Engineer: The target is an SCP2 domain-containing protein from Evansella: MHELLLASVNRIRKSIHMNELVDKAFINVCFICDEEQWIVRFNGQNIDIESVKDTVGDVIIEGDIESLRLLLQGEDFLISMKKRGELGVSGQLKDLLLLESLLYLSKNFR

The starting binder is an antibody Fv, with its heavy chain (HC) and light chain (LC) each numbered sequentially: VH: QVQLVQSGAEVKKPGASVKVSCKASGYIITNLIIHWVRQAPGQGLEWMGYINIEDGDAKYNEKFKGKATMTSDTSASTAYMELSSLRSDDTAVYYCARTYGGNPRRMYWGQGTTVTVSS VL: DIVMTQSPSTLSASVGDRVTITCKASQSISDYLAWYQQKPGKAPKLLISDASSLRSGVPSRFSGSGSGTEFTLTISSLQPDDFATYFCQQSEELPITFGQGTKLEIK

Computed backbone of the complex, before any changes:
């Protein structure tokens, strides 16, 4: 799971068309897959990734590795995946929409 | 991990109804999917349906439509199943189970609620 | 509805034996199969998901294989704690259906 998170964060870091969105992003996102828990802390342009034991964050996302891969690679939408029950989700709608935007928009447009 | 705690055993007469509860403790996921499965004495498992606790959306096995009604209380993190017009062949253990990330291939079960229907 | 047929219905074995339980689906379910262990008076416990994925905390002597219509659960060296009833479950389509169970008994 760490490599997926790192790849996703690096894609966001490299997306200059998103600089204003990233500058205003201040959320902690906890990702849970089986026994692994990771927090991604968006603190403007300072984004870090840490393995954690406690489940805390503004947004909490639980899923199997295949569902998390789709989300993290921007191949599907967080809100849609939540509605279909493909991911377990906790968080305020504003934070979910922000995270969805960060993950989806960081993928190159065609 | 989310644990499911079900209401206690029930003894009912034919024609009565019963409402079984399933409370999610340690619940941090708001869109939890709860399945209901019954197991009659000495029998296998029968899937009855599921409910999404967050919005109350439910799907029923056709076999149990009209017999079972699933509801939820989102603020209490609790799913309910009501069985109506009880008959002696409704005697069973009724389990609730949650899916991992909404995946029905990975169910984690409550302790079960024994419902006994006898004259 | 997809019918799940387990064999054998009852299996007698000794500690240390290699045990195989078979589950057959009436139509292809891809790898959408789970294996559960159930002890008397207890809820089923998930052992294996997606036909072969061992759940965390399940001993490595348990393994699953198969795809399509035929699946196996194998216990490589039976331990005293493994005497229980085992169920397969399909989740390819609704309604979700289970095998009738295999009771694993001490010889």
């Amino acid at each position: 799971m760490h490599e997926l998170l790192l790849a996703s964060v690096n894609r966001i870091r490299k997306s200059i068309h998103m600089n204003e969105l990233v500058d205003k992003a201040f959320i902690n996102v906890c990702f849970i897959c089986d026994e692994e828990q990771w927090i991604v802390r968006f603190n403007g342009q300072n984004i870090d990734i840490e393995s954690v034991k406690d489940t805390v964050g503004d947004v909490i996302i639980e899923g199997d590795i295949e569902s998390l891969r789709l989300l993290l690679q921007g191949e599907d939408f967080l809100i849609s995946m939540k509605k279909r029950g493909e991911l377990g989700v906790s968080g305020q709608l504003k934070d979910l929409l922000l995270l969805e935007s960060l993950l989806y928009l960081s993928k190159n447009f065609r | 991990q989310v644990q499911l705690v079900q209401s206690g055993a029930e003894v009912k007469k034919p024609g009565a109804s019963v409402k079984v509860s399933c409370k999610a403790s340690g619940y941090i996921i708001t869109n939890l999917i709860i399945h209901w499965v019954r197991q009659a004495p000495g029998q296998g498992l029968e899937w009855m349906g599921y409910i999404n606790i967050e919005d109350g959306d439910a799907k029923y096995n056709e076999k149990f439509k009209g017999k079972a009604t699933m509801t939820s209380d989102t603020s209490a993190s609790t799913a309910y199943m009501e069985l109506s017009s009880l008959r002696s062949d409704d005697t069973a253990v009724y389990y609730c189970a949650r899916t991992y990330g909404g995946n029905p291939r990975r169910m984690y079960w409550g302790q079960g609620t024994t419902v006994t229907v006898s004259s | 509805d997809i019918v799940m047929t387990q064999s054998p219905s009852t299996l007698s074995a000794s500690v240390g034996d290699r045990v195989t339980i078979t589950c057959k689906a009436s139509q292809s379910i891809s790898d959408y199969l789970a294996w559960y262990q159930q002890k008397p008076g207890k809820a089923p416990k998930l052992l294996i998901s997606d036909a072969s994925s061992l759940r965390s905390g399940v001993p490595s002597r348990f393994s699953g294989s198969g795809s399509g219509t035929e699946f196996t659960l194998t216990i490589s060296s039976l331990q005293p704690d493994d005497f229980a009833t085992y169920f397969c479950q399909q989740s390819e389509e609704l309604p979700i259906t289970f095998g009738q169970g295999t009771k694993l008994e001490i010889k």

Analyst: Every structure and every effect on binding discussed here is a computational estimate, not a measurement.

Engineer: In the first trial, does the binder bind the target better with lysine in place of HC Gly101?

Analyst: No, it is predicted to bind far worse. This CDR-H3 glycine lies lightly against target Glu62, Gly63 and the stretch from Gly85 to Gly88. With lysine, the binder has no reliable placement. A long side chain probably lacks room here, despite the acidic residues nearby. The starting design remains the template.

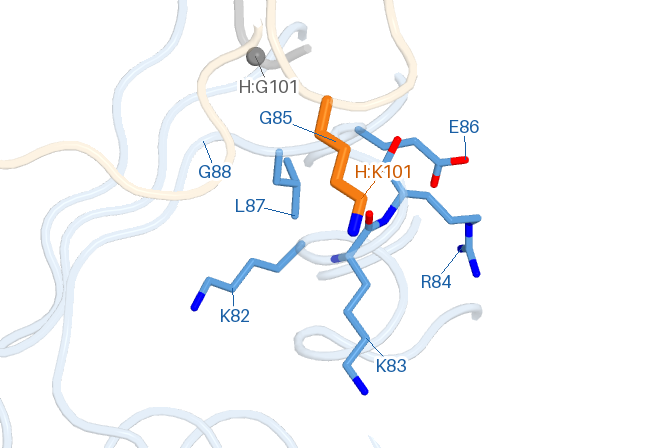
Lysine (orange) in place of HC Gly101 (gray) is overlaid on the template's pose, with target residues Lys82 to Gly88 in blue. These views use one predicted model apiece and draw its polar contacts as dashes; the text follows the consensus of the predictions, so the two can differ.

Engineer: Verdict on tyrosine in place of HC Arg106, together with phenylalanine in place of LC Ser56?

Analyst: Strongly detrimental, by prediction. HC Arg106 in CDR-H3 forms a salt bridge with target Asp34, while LC Ser56 in CDR-L2 grazes target Glu35. The variant's contacts are uncertain. Losing the charge pair or adding bulk could each hurt, and this trial cannot separate the mutations.

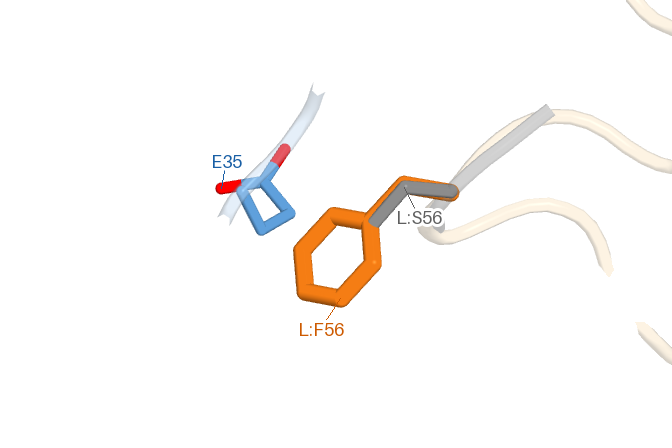
Phenylalanine in place of LC Ser56 is overlaid on the template's pose, near target Glu35.

Engineer: What's the binding verdict on isoleucine in place of HC Tyr100?

Analyst: Unfavorable: weaker predicted binding. This CDR-H3 tyrosine hydrogen-bonds to the backbone of target Asp34 and rests against that residue, Glu62 and Gly63. No dependable arrangement emerges with isoleucine, which has neither the flat ring nor the hydroxyl that seem to suit this patch.

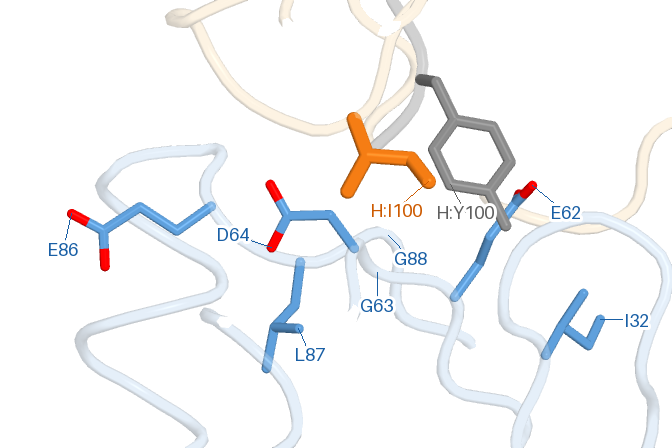
Isoleucine in place of HC Tyr100 is shown with target residues including Ile32, Glu62 and Gly63.

Engineer: Tell me whether isoleucine in place of HC Thr30 affects binding.

Analyst: It seems to: modelled binding weakens sharply. This CDR-H1 threonine pairs backbone to backbone with Val89 on a target strand, hydrogen-bonds to that backbone through its side chain, and touches target Ser90. The variant cannot be placed with confidence. Isoleucine is branched like threonine but nonpolar, which suggests that this position needs a polar group.

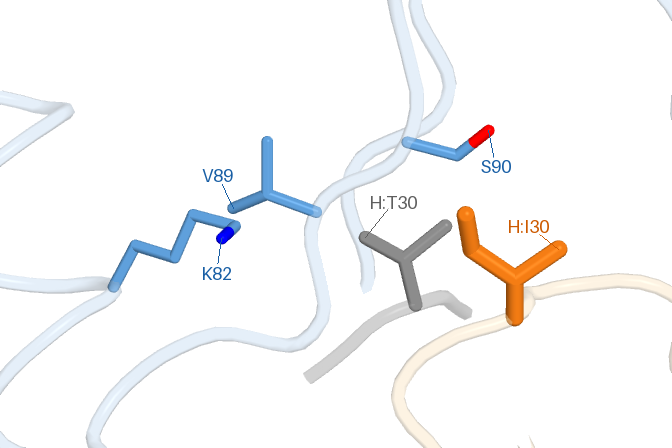
Isoleucine in place of HC Thr30 is shown with target Lys82, Val89 and Ser90.

Engineer: Is the version with glutamine in place of HC Ile29 a better binder than the template?

Analyst: No, it is expected to be a much poorer one. The isoleucine, also in CDR-H1, nestles against target strand residues Glu62, Gly88 and Val89. With glutamine, the binding geometry is unresolved. A flexible, polar side chain is probably a poor substitute for that compact hydrophobic packing.

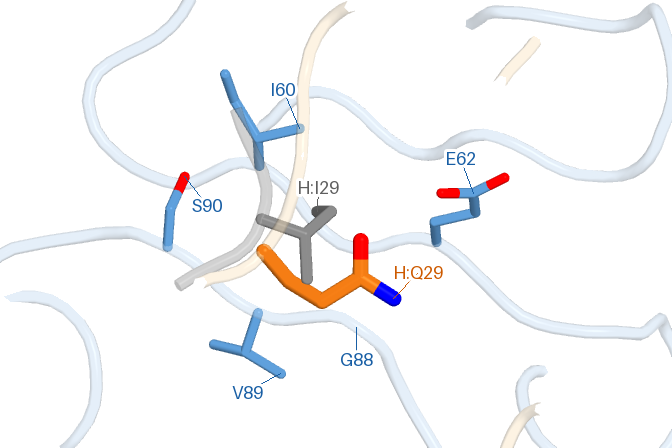
Glutamine in place of HC Ile29 is shown with target Ile60, Glu62 and Gly88 to Ser90.

Engineer: Does the variant with proline in place of HC Gly102 show enhanced affinity over the template?

Analyst: No, computed affinity is comparable. The CDR-H3 glycine makes a backbone hydrogen bond with target Gly85, whereas proline keeps no lasting contact. The binder shifts, and HC Tyr100 trades its hydrogen bond to target Asp34 for one to Glu62, also settling against target Gly85 and Leu87. The salt bridges from HC Glu54 to target Lys82 and from HC Arg106 to target Asp34 disappear. Gains and losses may cancel, and the template stays unchanged.

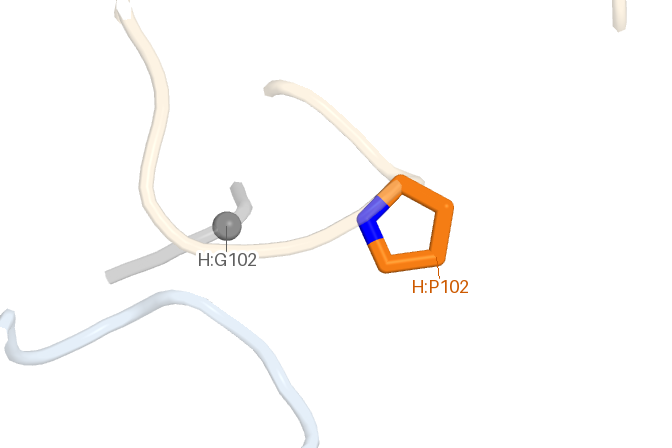
Proline in place of HC Gly102 is shown with the template overlaid on the new pose and no target residue close enough to draw.

Engineer: Does the binder bind better with tyrosine in place of HC Asn31?

Analyst: No, the prediction is far worse. This CDR-H1 asparagine hydrogen-bonds to the target backbone at Lys82, Leu87 and Val89, and lies against Lys82 and Gly88. Tyrosine leaves the complex poorly defined. A small amide can both donate and accept hydrogen bonds in a tight space, and a bulky ring probably cannot reproduce that network.

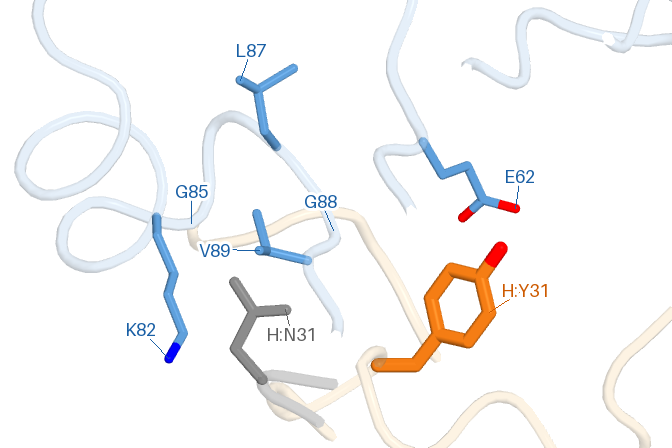
Tyrosine in place of HC Asn31 is overlaid on the template's pose, with target residues including Lys82, Leu87 and Val89.

Engineer: Verdict on asparagine in place of HC Arg98, plus glutamine in place of HC Gly101?

Analyst: Predicted to be highly detrimental. HC Arg98 in CDR-H3 forms a salt bridge with target Glu62, which a neutral asparagine cannot make. Glutamine adds bulk where the glycine only skims the target. The new contacts cannot be established, and either mutation, or both, could be responsible.

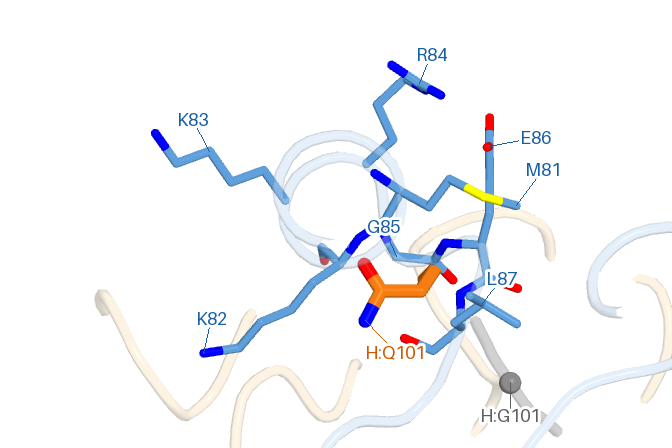
Glutamine in place of HC Gly101 is overlaid on the template's pose, beside target Met81 to Leu87.

Engineer: What's the binding verdict on isoleucine in place of HC Glu54, with methionine in place of HC Gly101?

Analyst: Unfavorable: much weaker computed binding. Isoleucine removes the CDR-H2 charge that pairs with target Lys82, and no trustworthy complex emerges. Methionine again puts a long side chain where glycine lies close to the target, so crowding is plausible, though neither mutation is isolated.

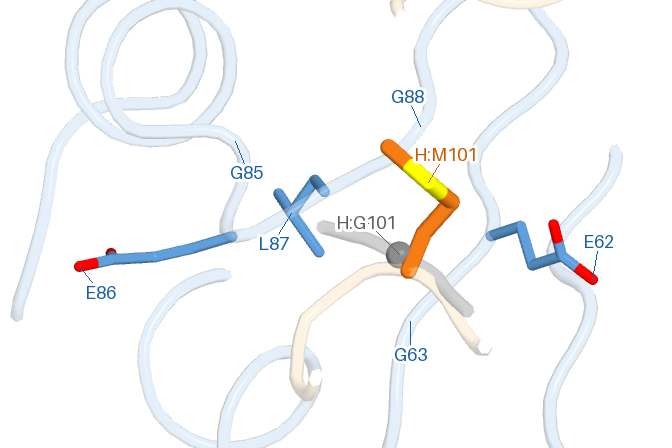
Methionine in place of HC Gly101 is shown with target Glu62, Gly63 and Gly85 to Gly88.

Engineer: Tell me whether lysine in place of HC Arg98 affects binding.

Analyst: It seems to: predicted binding improves. Lysine keeps the salt bridge with target Glu62 while the binder shifts. HC Tyr100 gains a hydrogen bond to that glutamate and contact with target Gly85 and Leu87, giving up its bond to Asp34. Target Lys82 loses its hydrogen bond with HC Asn31 and its salt bridge with HC Glu54. The shorter cation may allow a better fit, but the proline trial shows a similar rearrangement without a gain, so the contacts don't fully explain it. This variant becomes the template.

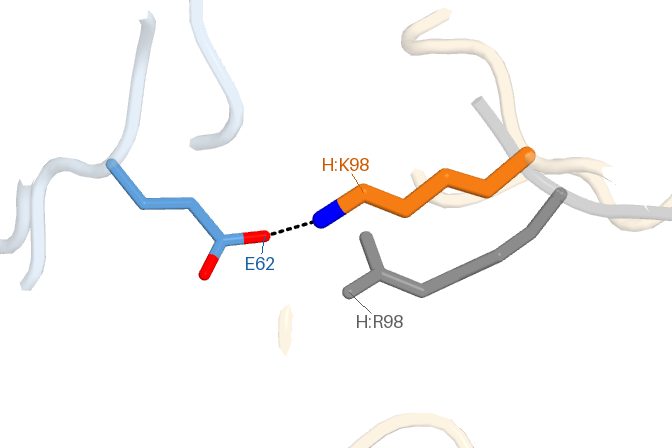
Lysine in place of HC Arg98 is shown with target Glu62.

Engineer: Is the version with tyrosine in place of HC Arg106, this time alone, a better binder than the new template?

Analyst: No, it is modelled as a far poorer binder. In this template, the arginine forms a salt bridge with target Asp64 and a hydrogen bond with Ser67 on a target helix. With tyrosine, the binder's position is uncertain. The mutation is damaging by itself here, probably because this acidic patch favors a positive charge.

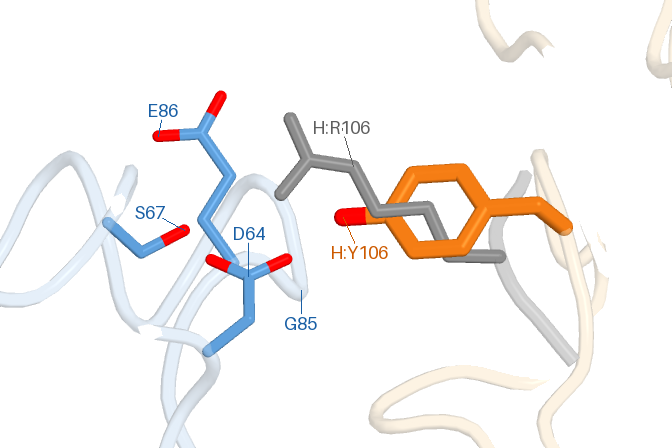
Tyrosine in place of HC Arg106 is overlaid on the template's pose, with target Asp64, Ser67, Gly85 and Glu86.

Engineer: Does the variant with tryptophan in place of LC Ser56 show enhanced affinity?

Analyst: No, predicted affinity is greatly diminished. The serine now just brushes target helix residues Ile65 and Glu66, and the tryptophan variant finds no convincing fit. Light contact need not mean spare room: a large ring may obstruct the approach, which would also fit the earlier trial containing phenylalanine.

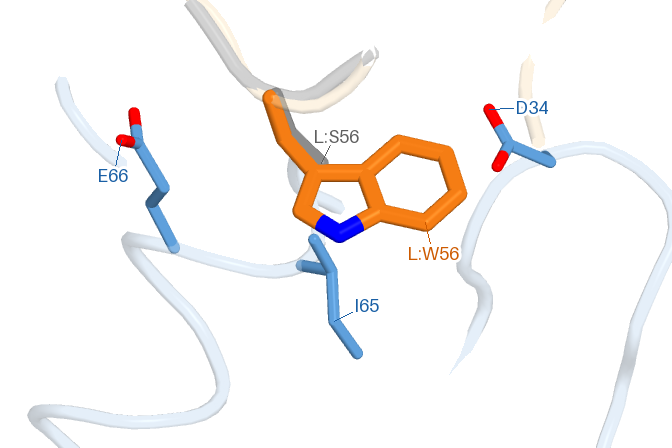
Tryptophan in place of LC Ser56 is overlaid on the template's pose, with target Asp34, Ile65 and Glu66.

Engineer: Does the binder bind better with asparagine in place of HC Tyr100?

Analyst: No, it is expected to bind far worse. The tyrosine now hydrogen-bonds to target Glu62 and lies against it, Gly85, Leu87 and Gly88. Asparagine's contacts are unresolved, but it is probably too short to cover that surface. Taken with the isoleucine result, this suggests that neither polarity nor hydrophobicity alone replaces tyrosine.

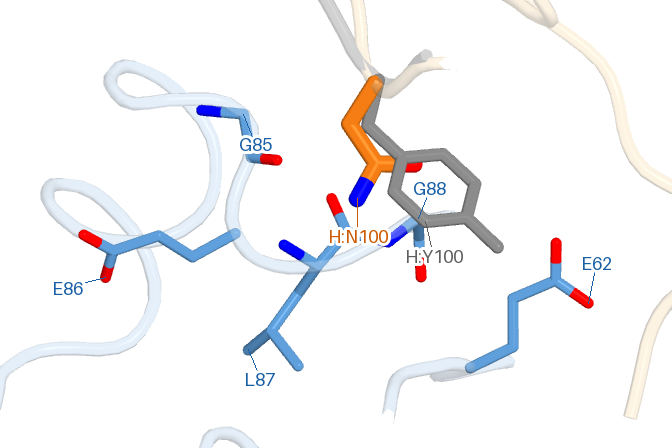
Asparagine in place of HC Tyr100 is overlaid on the template's pose, with target Glu62 and Gly85 to Gly88.

Engineer: Verdict on serine in place of HC Gly101?

Analyst: Beneficial, according to the prediction. The glycine has no persistent target contact in this template, while serine lightly touches target Arg84 and Gly85. So little contact hardly explains the gain. Serine may fit where longer side chains do not, although those mutations precede the template's shift in pose. It joins HC Lys98 in the template.

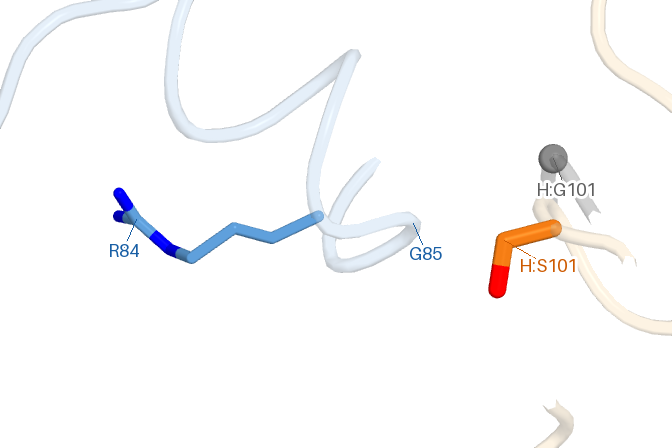
Serine in place of HC Gly101 is shown with target Arg84 and Gly85.

Engineer: What's the binding verdict on aspartate in place of HC Thr30, with glutamate in place of HC Gly102?

Analyst: Favorable: stronger predicted binding. Aspartate keeps the backbone pairing with target Val89 and loses threonine's side-chain hydrogen bond, but it forms a salt bridge with target Lys82 and sits against Val89 and Ser90. HC Asn31 also regains its bond to the backbone of target Lys82. At HC position 102, neither glycine nor glutamate holds a steady contact. The new charge pair is a plausible contributor, but neither mutation can be credited alone. Both are carried forward.

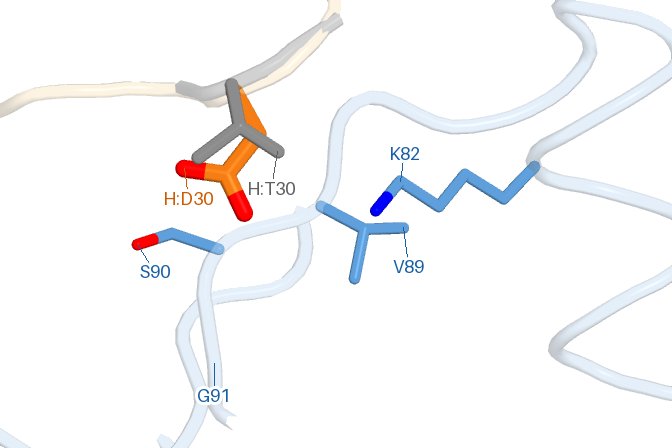
Aspartate in place of HC Thr30 is shown with target Lys82, Val89, Ser90 and Gly91.

Engineer: Which design is best overall?

Analyst: The one carrying HC Asp30, Lys98, Ser101 and Glu102, with LC unchanged. It is predicted to bind far better than the start, with a confidently modelled interface: VH: QVQLVQSGAEVKKPGASVKVSCKASGYIIDNLIIHWVRQAPGQGLEWMGYINIEDGDAKYNEKFKGKATMTSDTSASTAYMELSSLRSDDTAVYYCAKTYSENPRRMYWGQGTTVTVSS VL: DIVMTQSPSTLSASVGDRVTITCKASQSISDYLAWYQQKPGKAPKLLISDASSLRSGVPSRFSGSGSGTEFTLTISSLQPDDFATYFCQQSEELPITFGQGTKLEIK

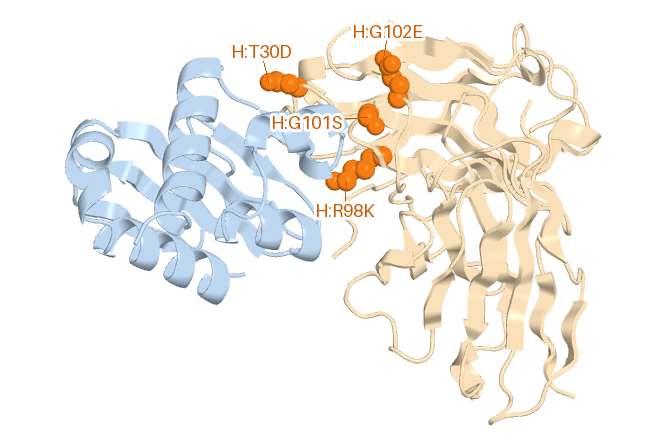
The whole final complex is shown with the target in pale blue, the binder in pale orange and the mutated side chains as orange spheres.

Engineer: What does this target want from a binder?

Analyst: The predictions favor a CDR-H1 fitted to the target strand around Val89: hydrophobic isoleucine at HC 29, a small polar or acidic residue at HC 30 near target Lys82, and asparagine at HC 31 to bond with the target backbone. In CDR-H3, they favor lysine at HC 98 and tyrosine at HC 100, both engaging target Glu62, along with a small serine at HC 101 and a positive arginine at HC 106 facing target Asp64.

In the final model, HC Tyr27 also hydrogen-bonds to target Glu62, HC Tyr108 does so to target Asp64, and LC Arg55 forms salt bridges with target Asp64 and Glu66, though no trial probes these positions.

The predictions argue against long side chains at HC 101, bulky rings at HC 31 or LC 56, a polar replacement at HC 29, a nonpolar one at HC 30, and giving up either the tyrosine at HC 100 or the charge at HC 106.